The target was a DUF7666 domain-containing protein from Eubacteriales.

Target sequence: MLACKGFEPGLVATHGDGEYKYHPGLNTTEKAFCAQTGFHCAENPLECFNWYPWDGKNEFWLVEPKGDIDDDGKKISCTEIFLVARLNEMRFLRFVQAYLLGHPECEESWTHKSSGPIHVYKGKNISAAGKLGDYILFINTFMKGMAASTIIHIDGKKYMPDTMYTIGRDGKVYEKE

Starting minibinder sequence: MSEELKERLKMSIEILDDWLVIAKNAAKDADVMKRLRKEIIKHLKKYLKKIVEILEEDEKESQ

Backbone model:
Amino acid sequence: MLACKGFEPGLVATHGDGEYKYHPGLNTTEKAFCAQTGFHCAENPLECFNWYPWDGKNEFWLVEPKGDIDDDGKKISCTEIFLVARLNEMRFLRFVQAYLLGHPECEESWTHKSSGPIHVYKGKNISAAGKLGDYILFINTFMKGMAASTIIHIDGKKYMPDTMYTIGRDGKVYEKE
Amino acid sequence: MSEELKERLKMSIEILDDWLVIAKNAAKDADVMKRLRKEIIKHLKKYLKKIVEILEEDEKESQ
């Protein structure tokens, strides 16, 4: 099972009442107990923003929880955690995309979630504009059980800042005028 | 190659690269590789197939 974990700079994150310094590869601790002890991560990478904003200093990693695992459906506690790979904006959003498309039953009330340059729009007839450097994930849920999705980077070349974009049923992104 | 094919190819290559990085790092730990192998194989097969299909489509359009 692949999950995501956020960290303060230098791979520092909370562990119980204190902070723990992690390292790439395998980390171990005593037994996990949901929401209270152990290492914490989430299958939905957006849940990481509950603890760590994308501020240009915090780190986000693809991880594999191991050992004793306690999963409450939103977050995972574990006694062992393997840090697989650091996520840049595009990789982070590709894993958000994979999760959301794989869980279409999620009846969430939000249409937009963001942290720093990271933006996720989900719903029918969605449109968005971004600032230079933003990454926008579109998930167009145009029909029950069907979605189209694309990630764009507002680079000032292909996608311009402050320009409204929308996503069609074909997954293509169009300038909205 | 058309602009559409270029974008699809770039996207497929980038996703394949993500899973190659995962495979490379998972190989450092036998238990991690054992648990991730199925998912790694699934994604590598999917995106290699997509890349081949895109290149074949481009070849047909050039004839």

All structures and binding effects here were model predictions, so experiments might show something different.

## Mutant 1: D29N

Binder D29, in the loop between its two helices, formed a salt bridge with target K66 and rested against target F82.

With D29N, predicted target binding was enhanced, and this mutant became the parent, the design on which further mutations were made. N29 kept the F82 contact but gave up the salt bridge. A neutral amide may be easier than a charge to shield from water beside an aromatic ring, though the contacts alone did not explain the gain.

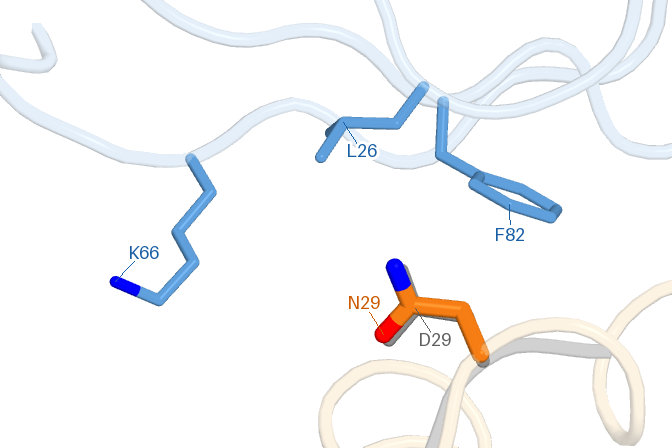
D29N near target L26, K66 and F82, with the old side chain gray, the new one orange and target residues blue. Dashes in these pictures mark polar contacts in a single prediction; a bond that most other predictions lack is treated as absent in the text.

## Mutant 2: E7L and E14Q

Both mutations removed a negative charge from binder helix 1, where E7 paired with target K158 and E14 with target R94.

In predicted binding, the parent held a large advantage and was kept. The mutant could not be placed reliably on the target. Losing the salt bridges was a plausible cause, but their separate roles were unresolved.

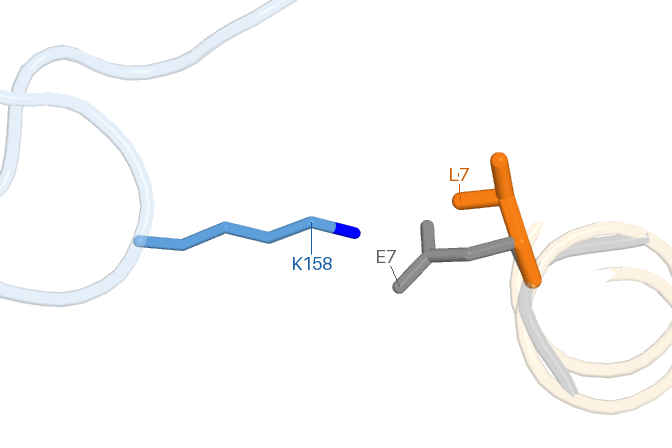
E7L near target K158, with the mutant overlaid on the parent's pose.

## Mutant 3: E4W and I15A

In binder helix 1, E4 only grazed target K172, while I15 lay against target R94.

The mutant's predicted affinity rose far above the parent's, and both mutations were carried forward. W4 settled against target G171 and K172, whereas A15 hardly reached R94. A broad indole ring can cover exposed glycine backbone and a lysine's hydrocarbon stem, which may have helped, although this comparison could not divide the credit.

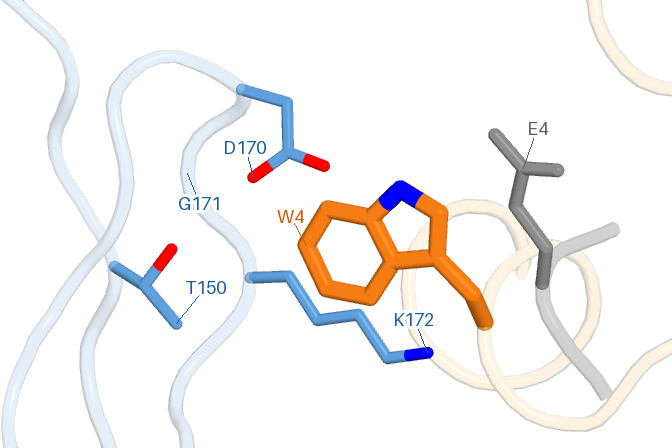
E4W near target T150, D170, G171 and K172.

## Mutant 4: E14Q

This mutation, now made alone, neutralized the binder glutamate that paired with target R94.

With E14Q, predicted target binding was greatly diminished, and the parent stayed. Q14 still hydrogen-bonded to R94. Since glutamine is about the size of glutamate, the loss suggested that charge mattered here and a neutral hydrogen bond was a poor substitute.

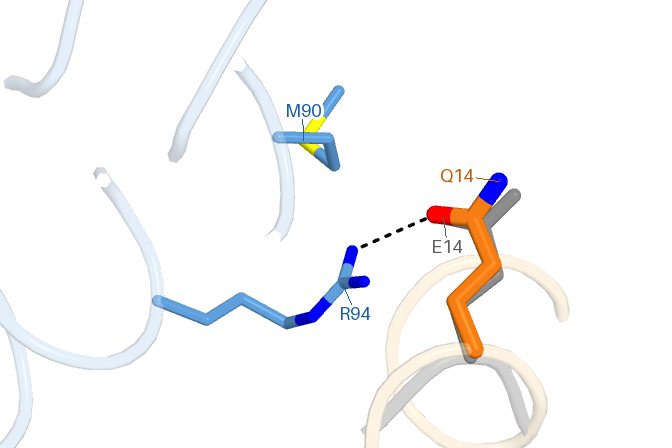
E14Q near target M90 and R94.

## Mutant 5: E14W

Binder E14, the salt-bridge partner of target R94, was replaced with a large aromatic residue.

The comparison of predicted binding strongly favored the parent, which was retained. No dependable binding arrangement emerged. In this sequence, tryptophan apparently could not make up for the lost charge pair.

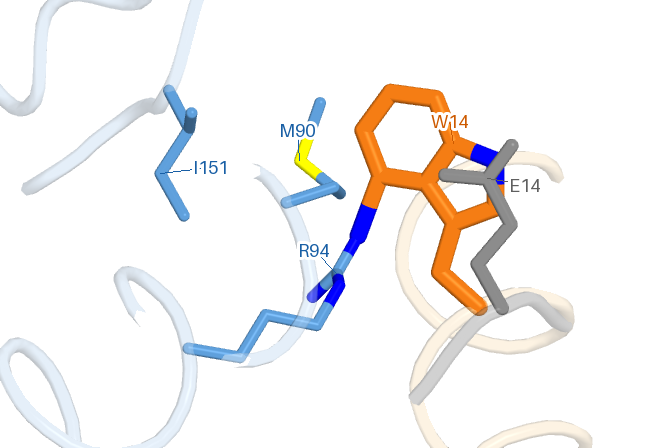
E14W near target M90, R94 and I151.

## Mutant 6: K10Q, S12N, E14W and K49N

E14W again removed the salt bridge to target R94. It was joined by mutations at binder K10 and S12 in helix 1 and K49 in helix 2, none of which touched the target consistently.

This mutant's predicted affinity rose above the parent's, and it became the new parent with all four mutations. W14 lay against target M90 and R94, and binder D18 gained contact with target F95. Q10, N12 and N49 made no lasting target contacts.

Tryptophan can suit methionine and arginine neighbors, yet E14W alone had fared badly, so its success depended on at least one companion mutation. Removing two lysines may have offset the lost negative charge near a positive target surface, but the contacts did not establish this.

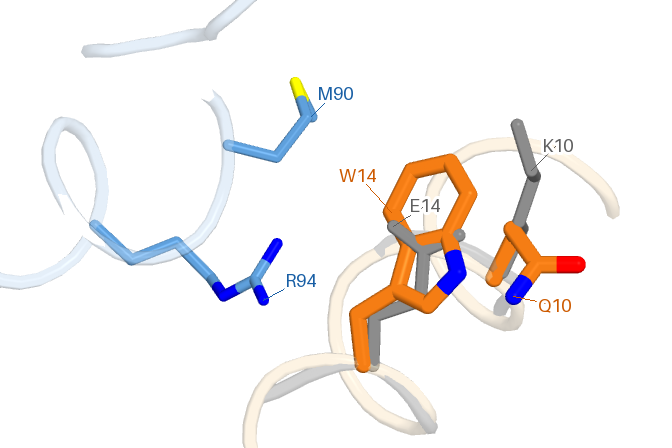
E14W and K10Q, shown with target M90 and R94.

## Mutant 7: D18Q, I22L, V32E and E39M

Binder D18 formed salt bridges with target R91 and R94 and touched F95, while binder I22 nestled against target L62 and V84. In binder helix 2, V32 met target F82 and E39 brushed target L2.

With these mutations, predicted target binding fell sharply, so the parent stood. The mutant's position on the target was uncertain. Neutralizing D18 or putting a charge beside F82 could each have been costly, but no single mutation could be blamed.

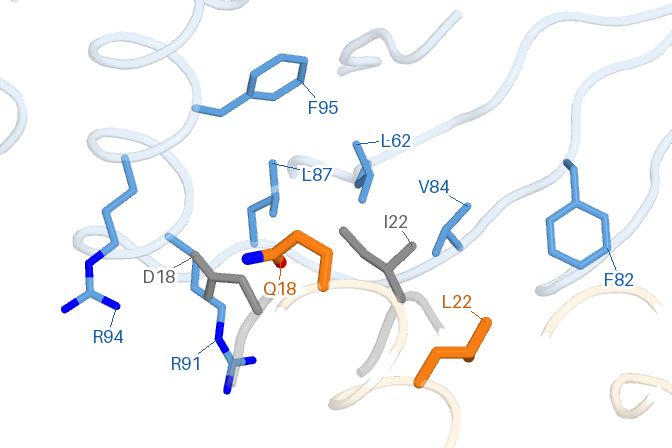
D18Q and I22L near target L62, F82, V84, L87, R91, R94 and F95.

## Mutant 8: E7M, A15E, A26R and E39I

Binder E7 lay along target K158 and paired with its charge. Binder A15, A26 and E39 only skimmed target R94, F82 and L2, respectively.

Against the parent, the mutant was at a large disadvantage in predicted binding and was dropped. It found no convincing fit. The lost salt bridge may have contributed, as may crowding where long, charged side chains replaced alanines.

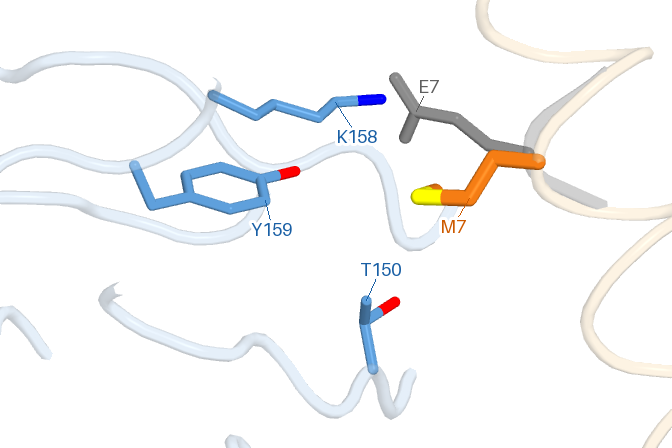
E7M near target T150, K158 and Y159, with the mutant superimposed on the parent's pose.

## Mutant 9: E3K, W14F, A15W and L36R

Binder E3 and A15 made marginal contact with target K158 and R94, respectively. Binder W14 covered target M90 and R94, and L36 in helix 2 rested on target L2 and E64.

The mutant's predicted affinity sank far below that of the parent, which remained in place. Its docking was too uncertain to interpret. Possible causes included added bulk at binder position 15 and a charge replacing the nonpolar L36.

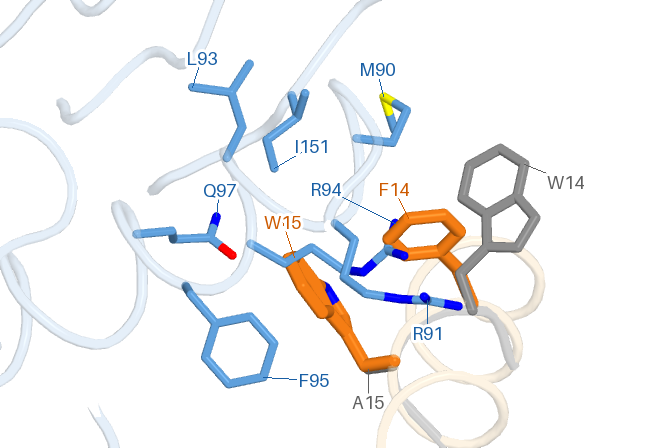
W14F and A15W near target M90, R91, L93, R94, F95, Q97 and I151, with the mutant overlaid on the parent's pose.

## Mutant 10: W19L

Binder W19, midway along helix 1, sat against the nonpolar target residues L2 and F95.

With W19L, predicted target binding was greatly weakened, and W19 was kept. The mutant had no well-defined placement. Leucine is also hydrophobic, so the site probably needed tryptophan's size or flat aromatic face.

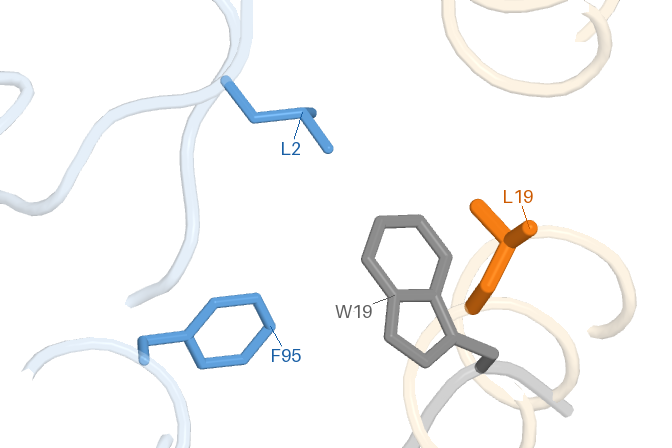
W19L near target L2 and F95.

## Mutant 11: K28F

Binder K28, at the end of helix 1, had no persistent contact with the target.

In predicted binding, the advantage went to the parent, which was retained. F28 did not engage the target either, so the contacts offered no explanation. An exposed nonpolar ring may simply have suited the binder less well than lysine.

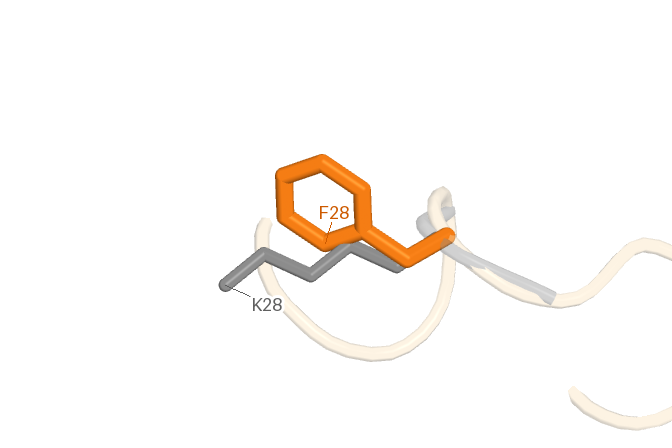
K28F, with no target residue near enough to be drawn.

## Mutant 12: E7R and N29V

E7R reversed the charge of the binder residue paired with target K158. N29V altered the binder loop residue resting on target F82.

The mutant's predicted affinity dropped far below the parent's, and neither mutation was kept. No reliable complex was obtained. Arginine could have repelled K158, while branched valine could have strained a loop that accommodated asparagine.

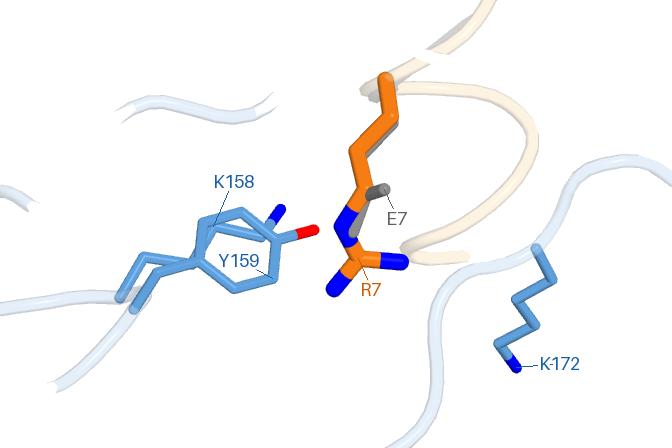
E7R near target K158, Y159 and K172, with the mutant laid over the parent's pose.

## Mutant 13: D18Y

Binder D18, in helix 1, bridged target R91 and R94 and also contacted target F95.

With D18Y, predicted target binding was greatly diminished, leaving the parent unchanged. The mutant could not be docked with confidence. Tyrosine removed the charge and added bulk, so the arginine pair probably favored a compact acidic partner.

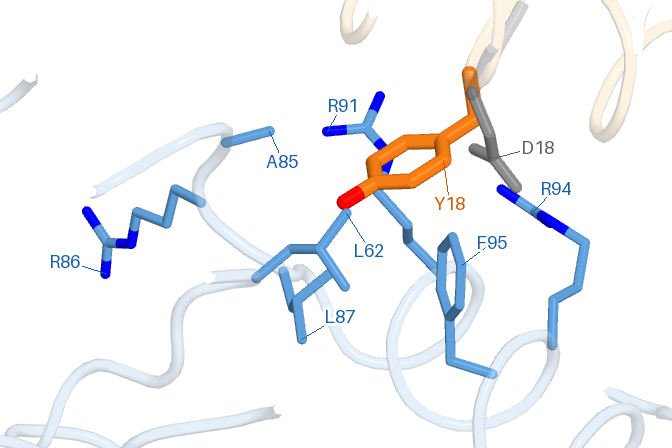
D18Y near target L62, A85, R86, L87, R91, R94 and F95, with the mutant overlaid on the parent's pose.

## Mutant 14: A15I and V32A

A15I restored the binder's original isoleucine where alanine scarcely reached target R94. V32A shortened a binder side chain that leaned on target F82.

Predicted binding favored the parent by a wide margin, and it stayed. The mutant's orientation was unresolved. Alanine may have left F82 poorly covered, or isoleucine, though accommodated in the starting design, may have crowded the newer W14.

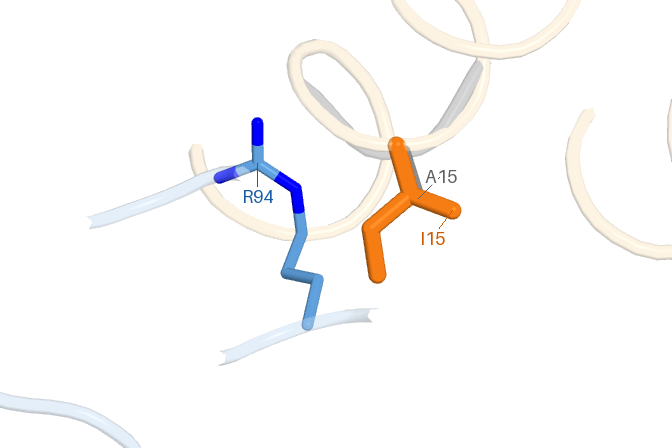
A15I near target R94, with the mutant superimposed on the parent's pose.

## Mutant 15: N29G

This mutation removed the side chain of binder N29, which rested on target F82.

The mutant's predicted affinity slipped below the parent's, so N29 remained. G29 made only faint contact with F82. Reduced packing and a more flexible loop were both plausible reasons.

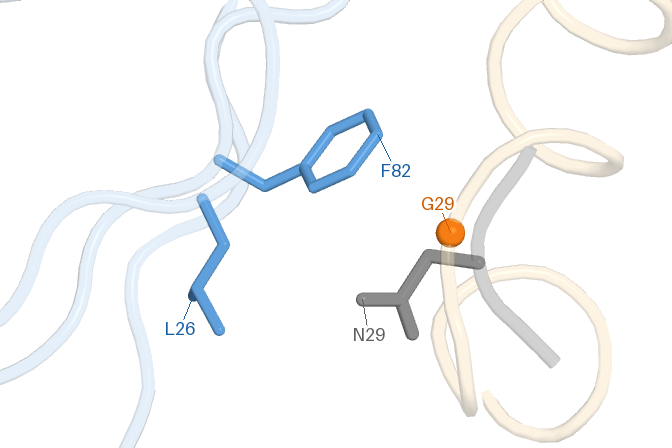
N29G near target L26 and F82.

## Mutant 16: W4E

Binder W4, which covered target G171 and K172, was returned to its original glutamate.

With W4E, predicted target binding was much reduced, and the parent was kept. E4 formed a salt bridge with K172, but binder D18 lost contact with target F95. This reversal isolated the value of W4, suggesting that broad ring contact served this site better than a charge pair.

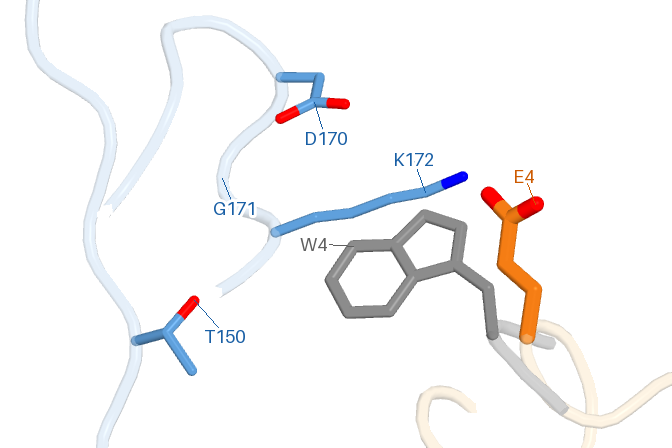
W4E near target T150, D170, G171 and K172.

## Mutant 17: V32L

Binder V32, whose helix 2 side chain met target F82, was enlarged to leucine.

The parent came out ahead in predicted binding and was retained. L32 reached both target F82 and E64, but binder L36 lost its contact with target E64, and binder D18 with target F95. The longer side chain may have nudged the binder out of its better fit.

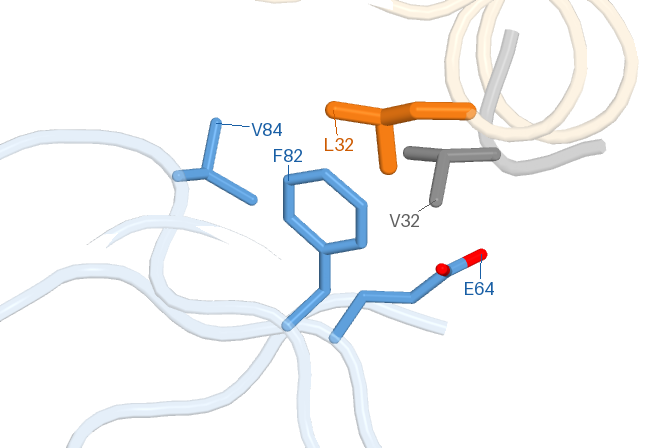
V32L near target E64, F82 and V84.

## Mutant 18: E7K, M11F, N25Q and E39K

Binder E7 paired with target K158, and binder N25 touched target V84 and hydrogen-bonded to its backbone. Binder M11 and E39 lightly contacted target T150 and L2, respectively.

The mutant's predicted affinity fell far below the parent's, and it was discarded. No trustworthy binding geometry emerged. Repulsion from K158 or a disturbed backbone hydrogen bond could have contributed, but the mutations could not be judged separately.

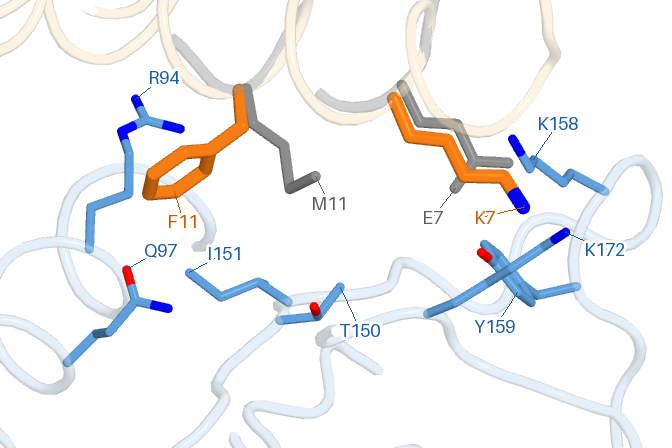
E7K and M11F near target R94, Q97, T150, I151, K158, Y159 and K172, with the mutant overlaid on the parent's pose.

## What the predictions favored

Mutant 6 was the best design overall, carrying E4W, K10Q, S12N, E14W, I15A, D29N and K49N. Its interface was modelled with confidence, and its predicted binding far exceeded that of the starting design.

Final sequence: MSEWLKERLQMNIWALDDWLVIAKNAAKNADVMKRLRKEIIKHLKKYLNKIVEILEEDEKESQ

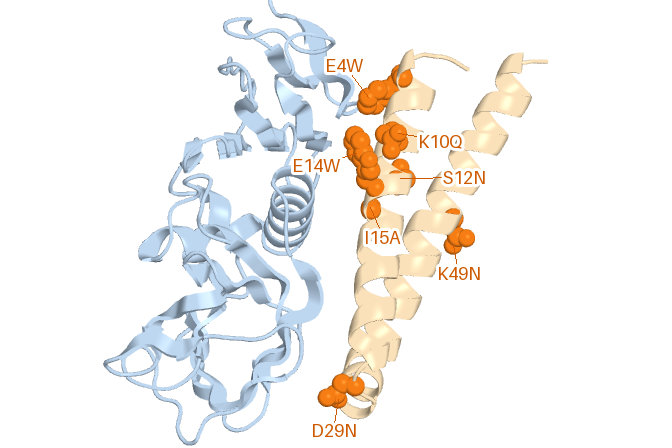
The final complex, with the target pale blue, the binder pale orange and side chains that differ from the start as orange spheres.

The predictions favored tryptophan at binder position 4, over target G171 and K172, and at position 19, against target L2 and F95. Binder W14 suited target M90 and R94 only alongside its companion mutations; without them, glutamate was preferred.

Acidic binder residues met the target's positive charges: D18 with R91 and R94, D17 with R91, and E7 with K158. Every mutant lacking E7 fared badly, although each carried other mutations.

Along the target's strands, the favored design used modest side chains, with binder N29 and V32 against F82, I22 against L62 and V84, and N25 at the V84 backbone. Binder R35 paired with target E64, while L36 contacted target L2 and E64.

The predictions argued against shrinking binder W19 or N29, enlarging V32, replacing D18 with a bulky neutral residue, exposing a nonpolar ring at position 28, or trading W4's broad contact for a salt bridge.